# Mutating a nanobody against an archaeal pyridoxamine 5'-phosphate oxidase N-terminal domain-containing protein

Target sequence: MTFANDKLRNFVKEVSRGIVATIESDGQPHISVKNGRLRRDGTLELWNVFGGETVLNIEANPRVCVTFTDFNEVKGYRFKGLGKIEREGERFTKVKENLARANWVLRALIRVHVKEVTLISQKPDEVNKKIF

Starting nanobody (numbered sequentially, like the target): QVQLQESGGGLVQAGESLRLSCAASGGTSRLNFMGWFRQAPGKEREFVASISLGTGKPYAMDFVKGRFTISRDNSKNTLYLQMNSLKPEDTAVYYCAAMAGFMPGFDEEDYSYWGQGTQVTVSS

Computed backbone of the complex, before any changes:
């Protein structure tokens, strides 16, 4: 049993794009936008198609923060955890093949081991509420 | 809430054609892709074809390329699958599916909305 229930996985799937914060070598924050999915096992999966700075940051410092936010409703989820980079394996190959059908090249699969999930909301009793 | 209803299935002879329809209703403005999956007896549900509701660009698996054509009407509320040169191995329940994501989906987990399915049986 994991925190990654149907409601949360569907929300991530519907929003589709996460804002990913990583830490540069000098401590500066870096953000990027990555498509992703929350897996049933609780792993947050991000698809690295463009650039490489996010991947380099994670390889040096695995701490990441990722938000999936519905900007119309101004609500969403903040995931904090540790990232790992994959460039091979069954899941990497599957995602690479799917993206290639749409003329995208998967350069790396970012797997986030989620340590904490909090709410993003305009409601005072919900904002920053820890749900994992 | 999005509702999808398939129709047009049936029994046909190998080599014949069949056209499936999927009527979409209920909050469809958020949808970006619609498509078809199929499930043969004893097998997992598999992606067949989809179309971008924004651009009209189709995506199809190799096993149906050249035989199946996905399209939609001008209102974007009805999706079609024209199936030509049908083979016994095309026998399956065909499901209409839809998704809101910004990249085309090729796995059933990518799709959030599903119809109840329509049976297609191709006899030899």
């Amino acid at each position: 049993m994991t925190f990654a229930n149907d409601k949360l996985r569907n929300f991530v799937k519907e929003v589709s794009r996460g804002i990913v914060a990583t830490i540069e070598s000098d401590g500066q924050p870096h953000i990027s936008v990555k498509n992703g999915r929350l897996r049933r096992d609780g792993t947050l999966e991000l698809w690295n198609v463009f650039g490489g700075e996010t991947v380099l940051n994670i390889e040096a410092n695995p701490r990441v923060c990722v938000t999936f936010t519905d900007f119309n409703e101004v609500k969403g989820y903040r995931f904090k955890g540790l990232g790992k980079i994959e460039r091979e394996g069954e899941r990497f190959t599957k995602v690479k093949e799917n993206l290639a059908r749409a003329n995208w090249v998967l350069r790396a699969l970012i797997r986030v081991h989620v340590k904490e999930v909090t709410l993003i909301s305009q409601k005072p009793d919900e904002v920053n509420k820890k749900i994992f | 809430q999005v509702q999808l209803q398939e129709s047009g299935g049936g029994l046909v002879q190998a080599g014949e054609s069949l056209r499936l329809s999927c009527a979409a209703s209920g909050g469809t403005s958020r949808l970006n892709f619609m498509g078809w999956f199929r499930q043969a007896p004893g097998k997992e549900r598999e992606f067949v074809a989809s179309i971008s509701l924004g651009t009209g660009k189709p995506y199809a698996m190799d096993f149906v390329k050249g035989r199946f054509t996905i399209s939609r009407d001008n209102s974007k509320n009805t999706l079609y699958l024209q199936m030509n040169s049908l083979k016994p191995e095309d026998t399956a329940v065909y499901y209409c599916a839809a998704m809101a994501g910004f990249m085309p989906g090729f796995d059933e987990e990518d799709y959030s909305y599903w119809g109840q399915g329509t049976q297609v049986t191709v006899s030899s």

All structures here are computed, and each mutation's effect is inferred from the predicted interface rather than measured.

## Trial 1

Problem: Which direction does predicted binding move with A100V, F102D and M103F in CDR3?

Solution: Upward, so this variant becomes the baseline. V100 packs against target E14, which alanine only grazed. F102 simply rested on target R17, whereas D102 adds a salt bridge to it and hydrogen bonds to target S16 and N35. F103 keeps methionine's contacts with target W47, L99 and W104, trading N35 for A102. An acid beside arginine and a ring among hydrophobic residues both make chemical sense, but no single mutation can take the credit.

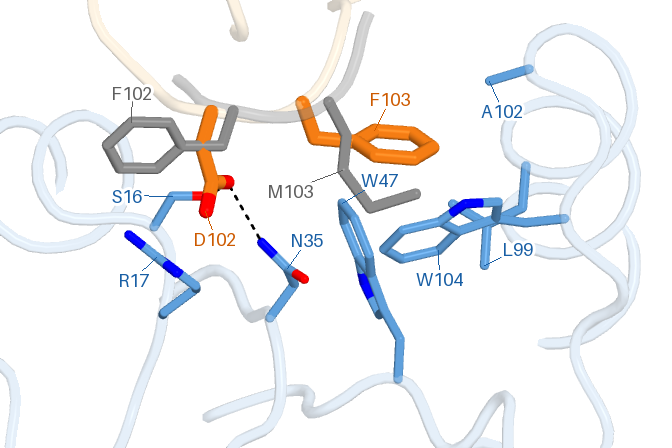
M103F and F102D near target R17, N35, W47 and W104, with old side chains gray, new ones orange and target residues blue. Dashes in these pictures mark polar contacts in a single prediction; the discussion ignores those that don't recur across predictions.

## Trial 2

Problem: Would dropping the CDR3 mutation D107R from the panel mean missing a better binder?

Solution: No, predicted binding declines sharply. D107 forms a salt bridge with target K94 and a hydrogen bond to N98, while the arginine variant cannot be placed reliably. A positive charge facing that helical lysine is the likely trouble.

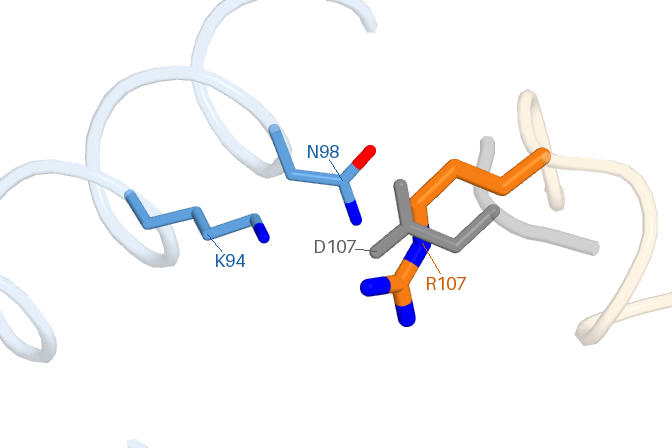
D107R beside target K94 and N98.

## Trial 3

Problem: Briefly: G101S in CDR3 and predicted binding?

Solution: It impairs it badly. Glycine only skims target K13 and E14. Serine gains a hydrogen bond to target S16, but the binder's D102 loses its hydrogen bonds to S16 and N35 and its packing on R17. The loop may need glycine's small size or flexibility to seat its neighbor.

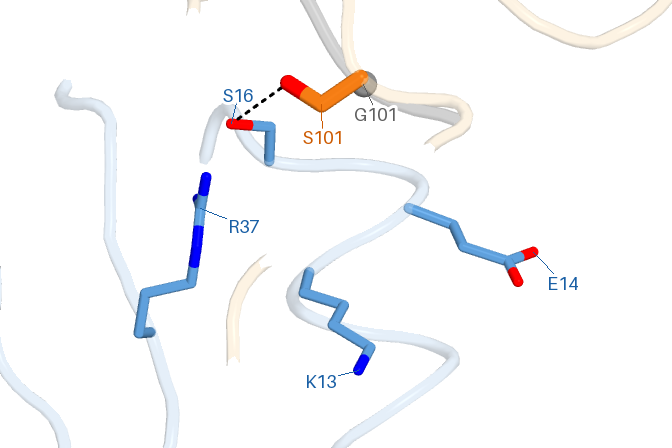
G101S with target K13, E14, S16 and R37.

## Trial 4

Problem: Can the G105S variant, also in CDR3, out-bind the baseline?

Solution: Yes, it is predicted to, and it becomes the new baseline. Glycine had no steady contact, and serine only brushes target N98. Elsewhere, binder N32 gains a hydrogen bond to target R17 and the V100 backbone gains one to S16, though binder R30 loses its salt bridge with E14. The benefit may be indirect, with serine favoring a better loop shape.

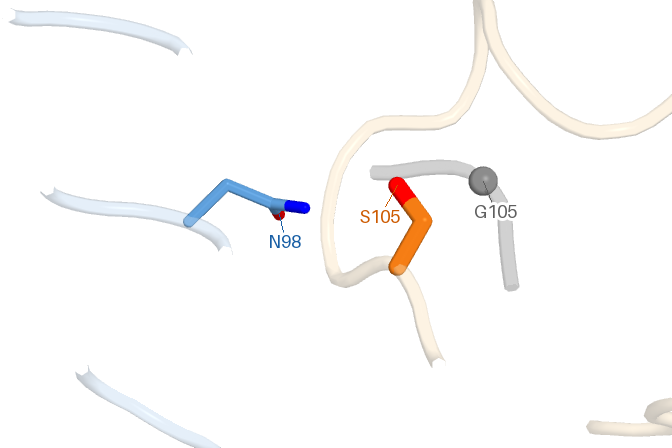
G105S next to target N98.

## Trial 5

Problem: Tighter or looser predicted binding after D107R on this new baseline?

Solution: Much looser. D107 still pairs with target K94, and arginine again leaves the complex without a dependable pose. The same result in a second background supports charge repulsion, although arginine's bulk could also matter.

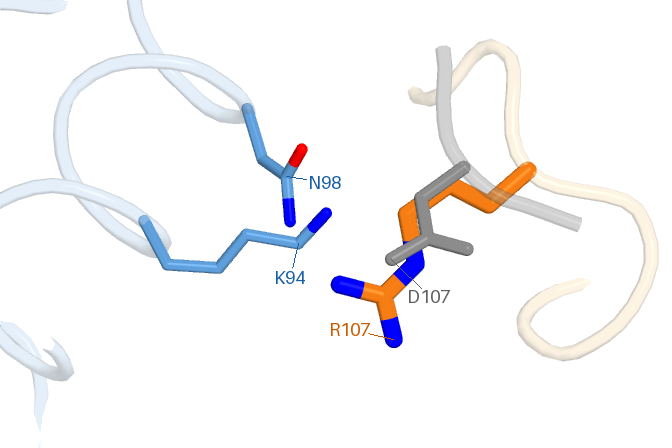
D107R with target K94 and N98.

## Trial 6

Problem: What do S105N, F106L and S112R in CDR3 do to predicted binding?

Solution: They weaken it greatly. In the baseline, F106 lies against target N98, R101 and A102, with its backbone hydrogen-bonded to N98, while the two serines touch the target only lightly. The variant's placement is too uncertain to read contacts from, and blame cannot be divided among the mutations.

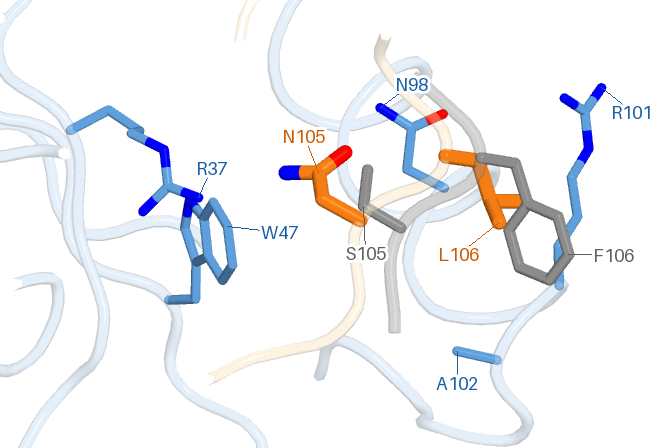
F106L and S105N near target W47, N98, R101 and A102.

## Trial 7

Problem: Which direction does predicted binding move with G101V, F103A and S112G in CDR3?

Solution: Steeply downward, with no trustworthy pose. Alanine removes the ring that packed against target N35, V49, F50, L99 and W104. Valine adds a branched side chain where even serine fared poorly, and glycine may loosen the loop near target K13 and E14. Any of these could contribute.

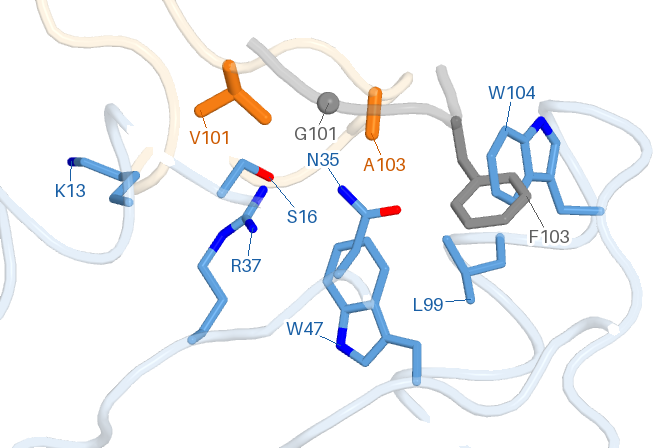
F103A and G101V among target S16, N35, W47, L99 and W104.

## Trial 8

Problem: Would leaving out the CDR3 mutation D102K mean missing a better binder?

Solution: No, predicted binding declines. Aspartate forms a salt bridge with target R17 and hydrogen bonds to N35. Lysine instead reaches the backbone of target E14 and packs on S16. The whole binder shifts, breaking the hydrogen bond from its N32 to R17. That arginine appears to favor an acidic partner over another positive charge.

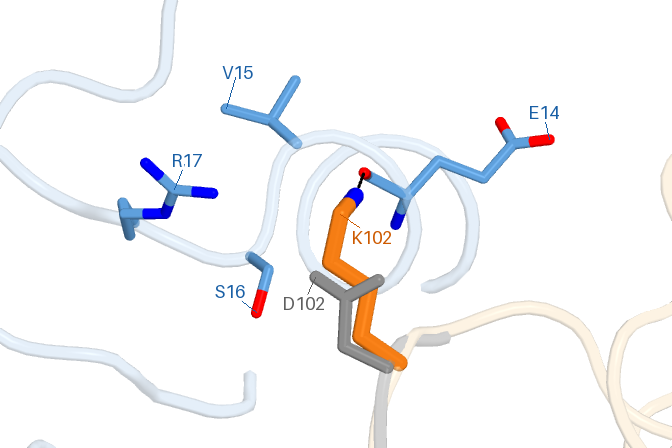
D102K near target E14, S16 and R17, with the old binder laid onto the new pose.

## Trial 9

Problem: Briefly: G101Q, D110P and Y113M in CDR3, and predicted binding?

Solution: They impair it severely, and no reliable complex emerges. Proline gives up D110's salt bridge with target R37 and constrains the backbone. Methionine replaces a ring that rested on target E14, and glutamine may crowd position 101. Their separate effects are unknown.

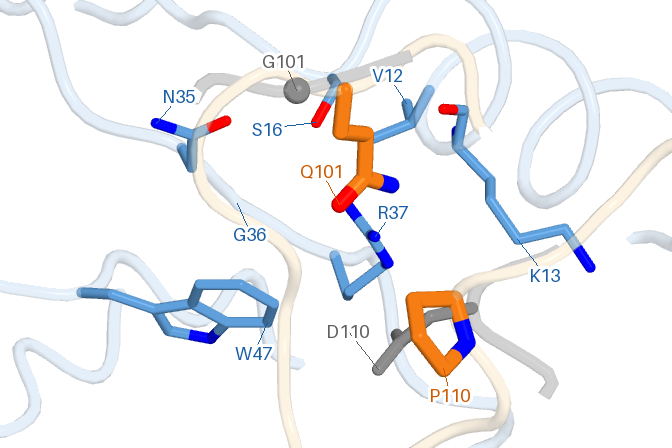
D110P and G101Q near target S16, N35 and R37, with the variant laid onto the baseline's pose.

## Trial 10

Problem: Can the S105Q variant in CDR3 out-bind the baseline?

Solution: No, the prediction is about a tie, so serine stays. Where serine grazed target N98, the longer glutamine reaches W47, while binder F106 loses its backbone hydrogen bond to N98. The gain and loss may roughly cancel.

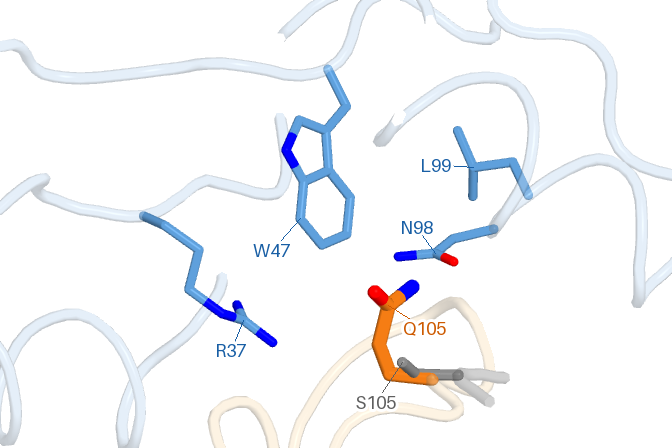
S105Q with target R37, W47, N98 and L99.

## Trial 11

Problem: Tighter or looser predicted binding after F103Y, S105T and S112L in CDR3?

Solution: Far looser. Tyrosine keeps phenylalanine's contacts and adds target W47, threonine skims N98 as serine did, and leucine packs on target N10, K13 and E14. Meanwhile, binder N32 loses its hydrogen bond to target R17, and D102 no longer packs there. That loss might matter, as might a hydroxyl in a hydrophobic patch, but the contacts do not clearly explain so large a drop.

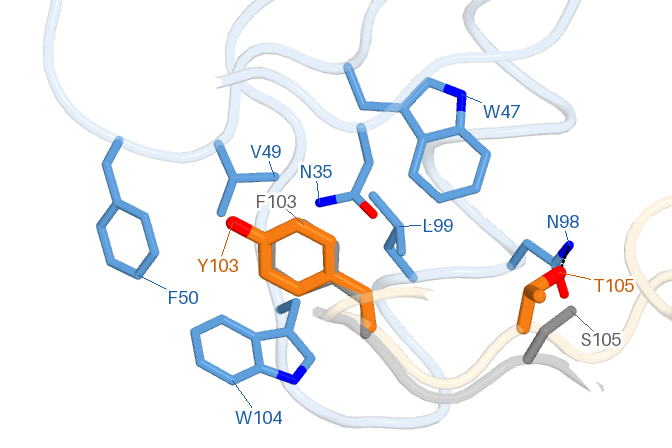
F103Y and S105T near target W47, F50, N98, L99 and W104.

## Trial 12

Problem: What does the CDR3 mutation F106L do to predicted binding on its own?

Solution: It weakens it drastically, leaving the binder's position uncertain. Leucine is hydrophobic too, but probably cannot match the flat ring's fit against the target helix at N98, R101 and A102. This mutation alone could account for the result of trial 6.

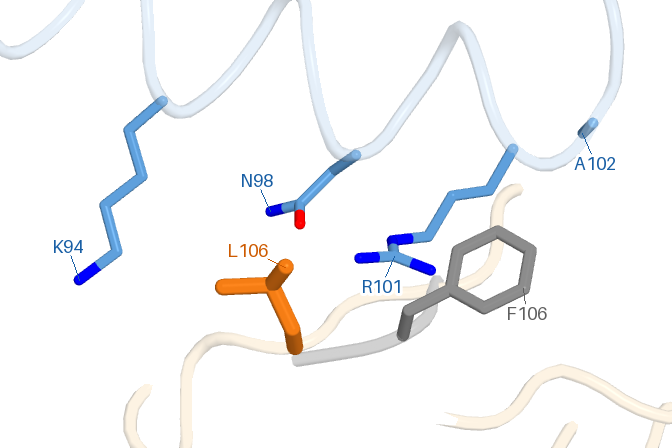
F106L beside target K94, N98, R101 and A102.

## Trial 13

Problem: Which direction does predicted binding move with G101A, D110Y and Y111D in CDR3?

Solution: Far downward, without a credible pose. Tyrosine at 110 cannot keep the salt bridge with target R37, and an acid at 111, where tyrosine only brushed target K13, does not rescue the design. Position 101 also loses its glycine, so the cause remains ambiguous.

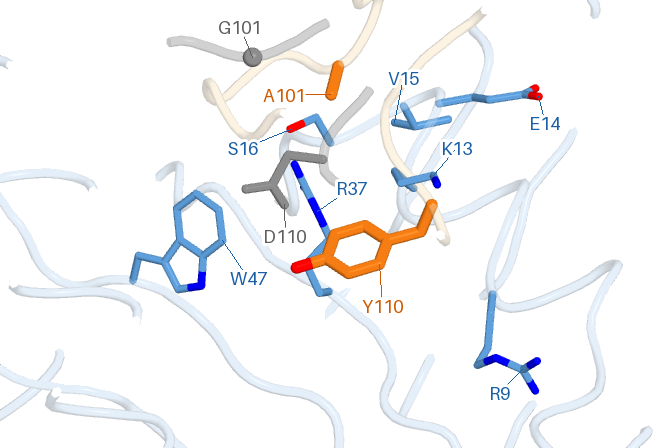
D110Y and G101A near target K13, S16 and R37, with the variant laid onto the baseline's pose.

## Trial 14

Problem: Would dropping the CDR3 mutation S112A mean missing a better binder?

Solution: Yes, it is predicted to bind better and becomes the baseline. Serine made only glancing contact with target K13 and E14, while alanine packs against both. Binder D110 also gains a backbone hydrogen bond to target R37. A small methyl group plausibly settles against the nonpolar stems of K13 and E14 more easily than a hydroxyl does.

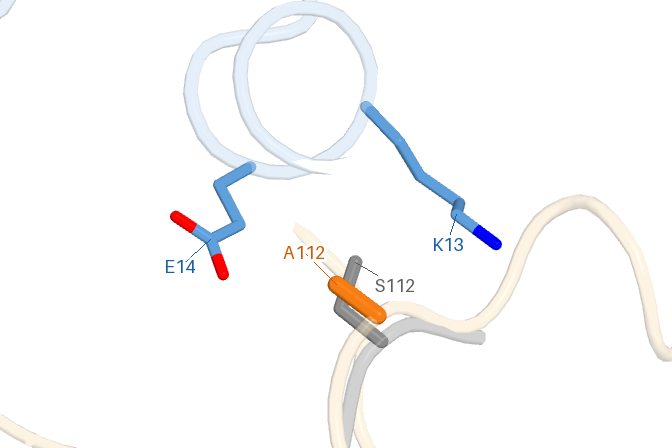
S112A beside target K13 and E14.

## Trial 15

Problem: Briefly: the CDR3 reversion S105G and predicted binding?

Solution: It impairs it, so serine stays. In this baseline S105 hydrogen-bonds to target N98, whereas glycine makes no lasting contact. Backbone hydrogen bonds from binder F106 to N98 and from G101 to R17 also disappear, although D107 gains a bond to N98. As in trial 4, a side chain here seems to help organize the loop.

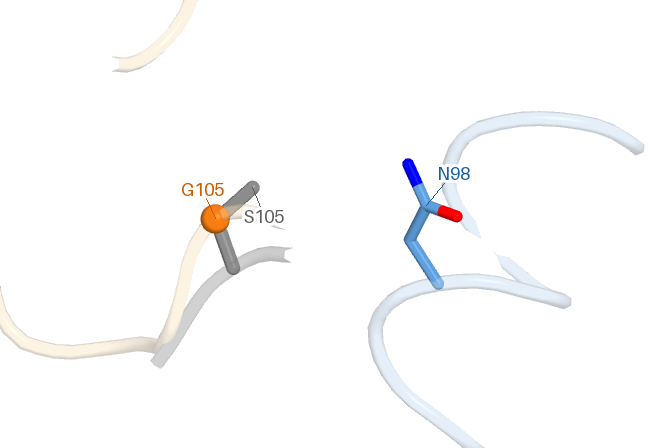
S105G next to target N98.

## Trial 16

Problem: Can a variant with R30K in CDR1, plus F106D and E109I in CDR3, out-bind the baseline?

Solution: No, it is predicted to fall far short, and its pose is unreliable. Lysine could in principle preserve R30's salt bridge with target D70. Isoleucine cannot preserve E109's with target R39, and aspartate removes the ring lying on target R101 and A102. Trial 12 makes the lost ring a suspect, though it is not isolated here.

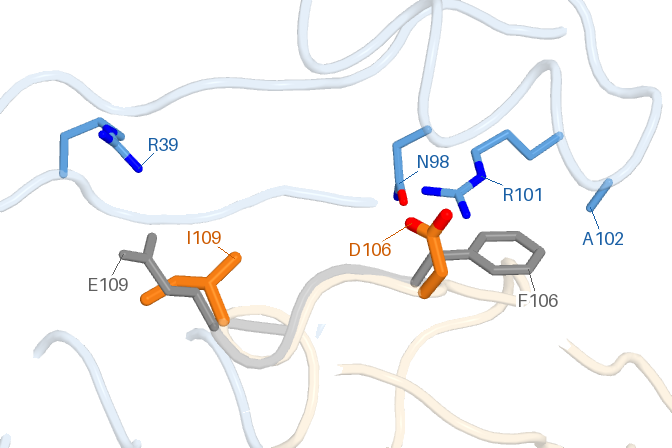
F106D and E109I near target R39, N98, R101 and A102, with the variant laid onto the baseline's pose.

## Trial 17

Problem: Tighter or looser predicted binding after D107E in CDR3?

Solution: Neither, really, so aspartate stays. In this background both acids only graze target K94 and N98, and binder G101 loses its backbone hydrogen bond to target R17 at no evident cost. Together with the arginine trials, this suggests that charge matters more here than exact length.

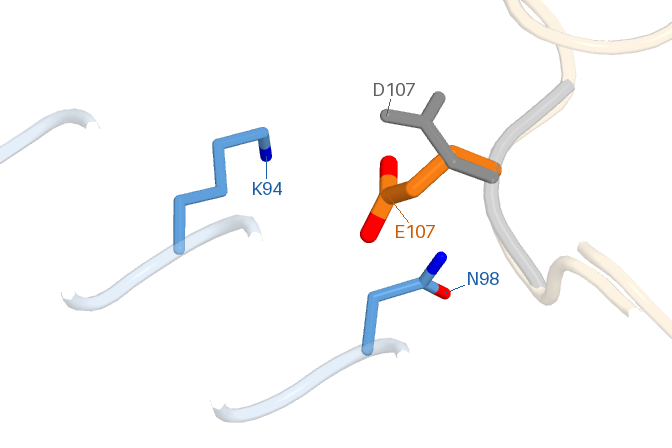
D107E with target K94 and N98.

## What this target wants

The best design comes from trial 14 and carries A100V, F102D, M103F, G105S and S112A. It is predicted to bind far better than the starting nanobody, with a confidently modelled interface.

Final sequence: QVQLQESGGGLVQAGESLRLSCAASGGTSRLNFMGWFRQAPGKEREFVASISLGTGKPYAMDFVKGRFTISRDNSKNTLYLQMNSLKPEDTAVYYCAAMVGDFPSFDEEDYAYWGQGTQVTVSS

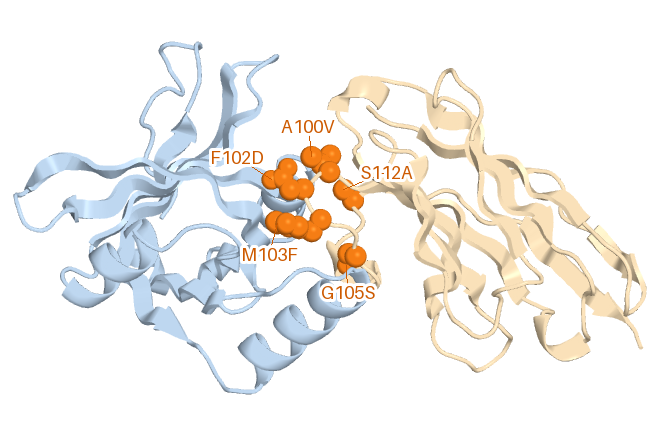
The final complex, with the target pale blue, the binder pale orange and side chains that differ from the start as orange spheres.

The predictions favor an interface carried by CDR3, with acids facing the target's basic residues: binder D102 at R17, E109 at R39, D110 at R37, and either acid at 107 near K94. Positions 109 and 110 were changed only in combinations, so their importance is less certain.

They also favor two aromatic anchors. Binder F103 sits in the patch around target W47, V49, F50, L99 and W104, and binder F106 lies against target R101 and A102. Around these, the preferred binder residues are compact: valine at 100, glycine at 101, serine at 105 (where glutamine does about as well) and alanine at 112.

The changes the predictions most clearly disfavor are a positive charge at binder position 102 or 107, a side chain at 101, glycine at 105 and loss of the ring at 106.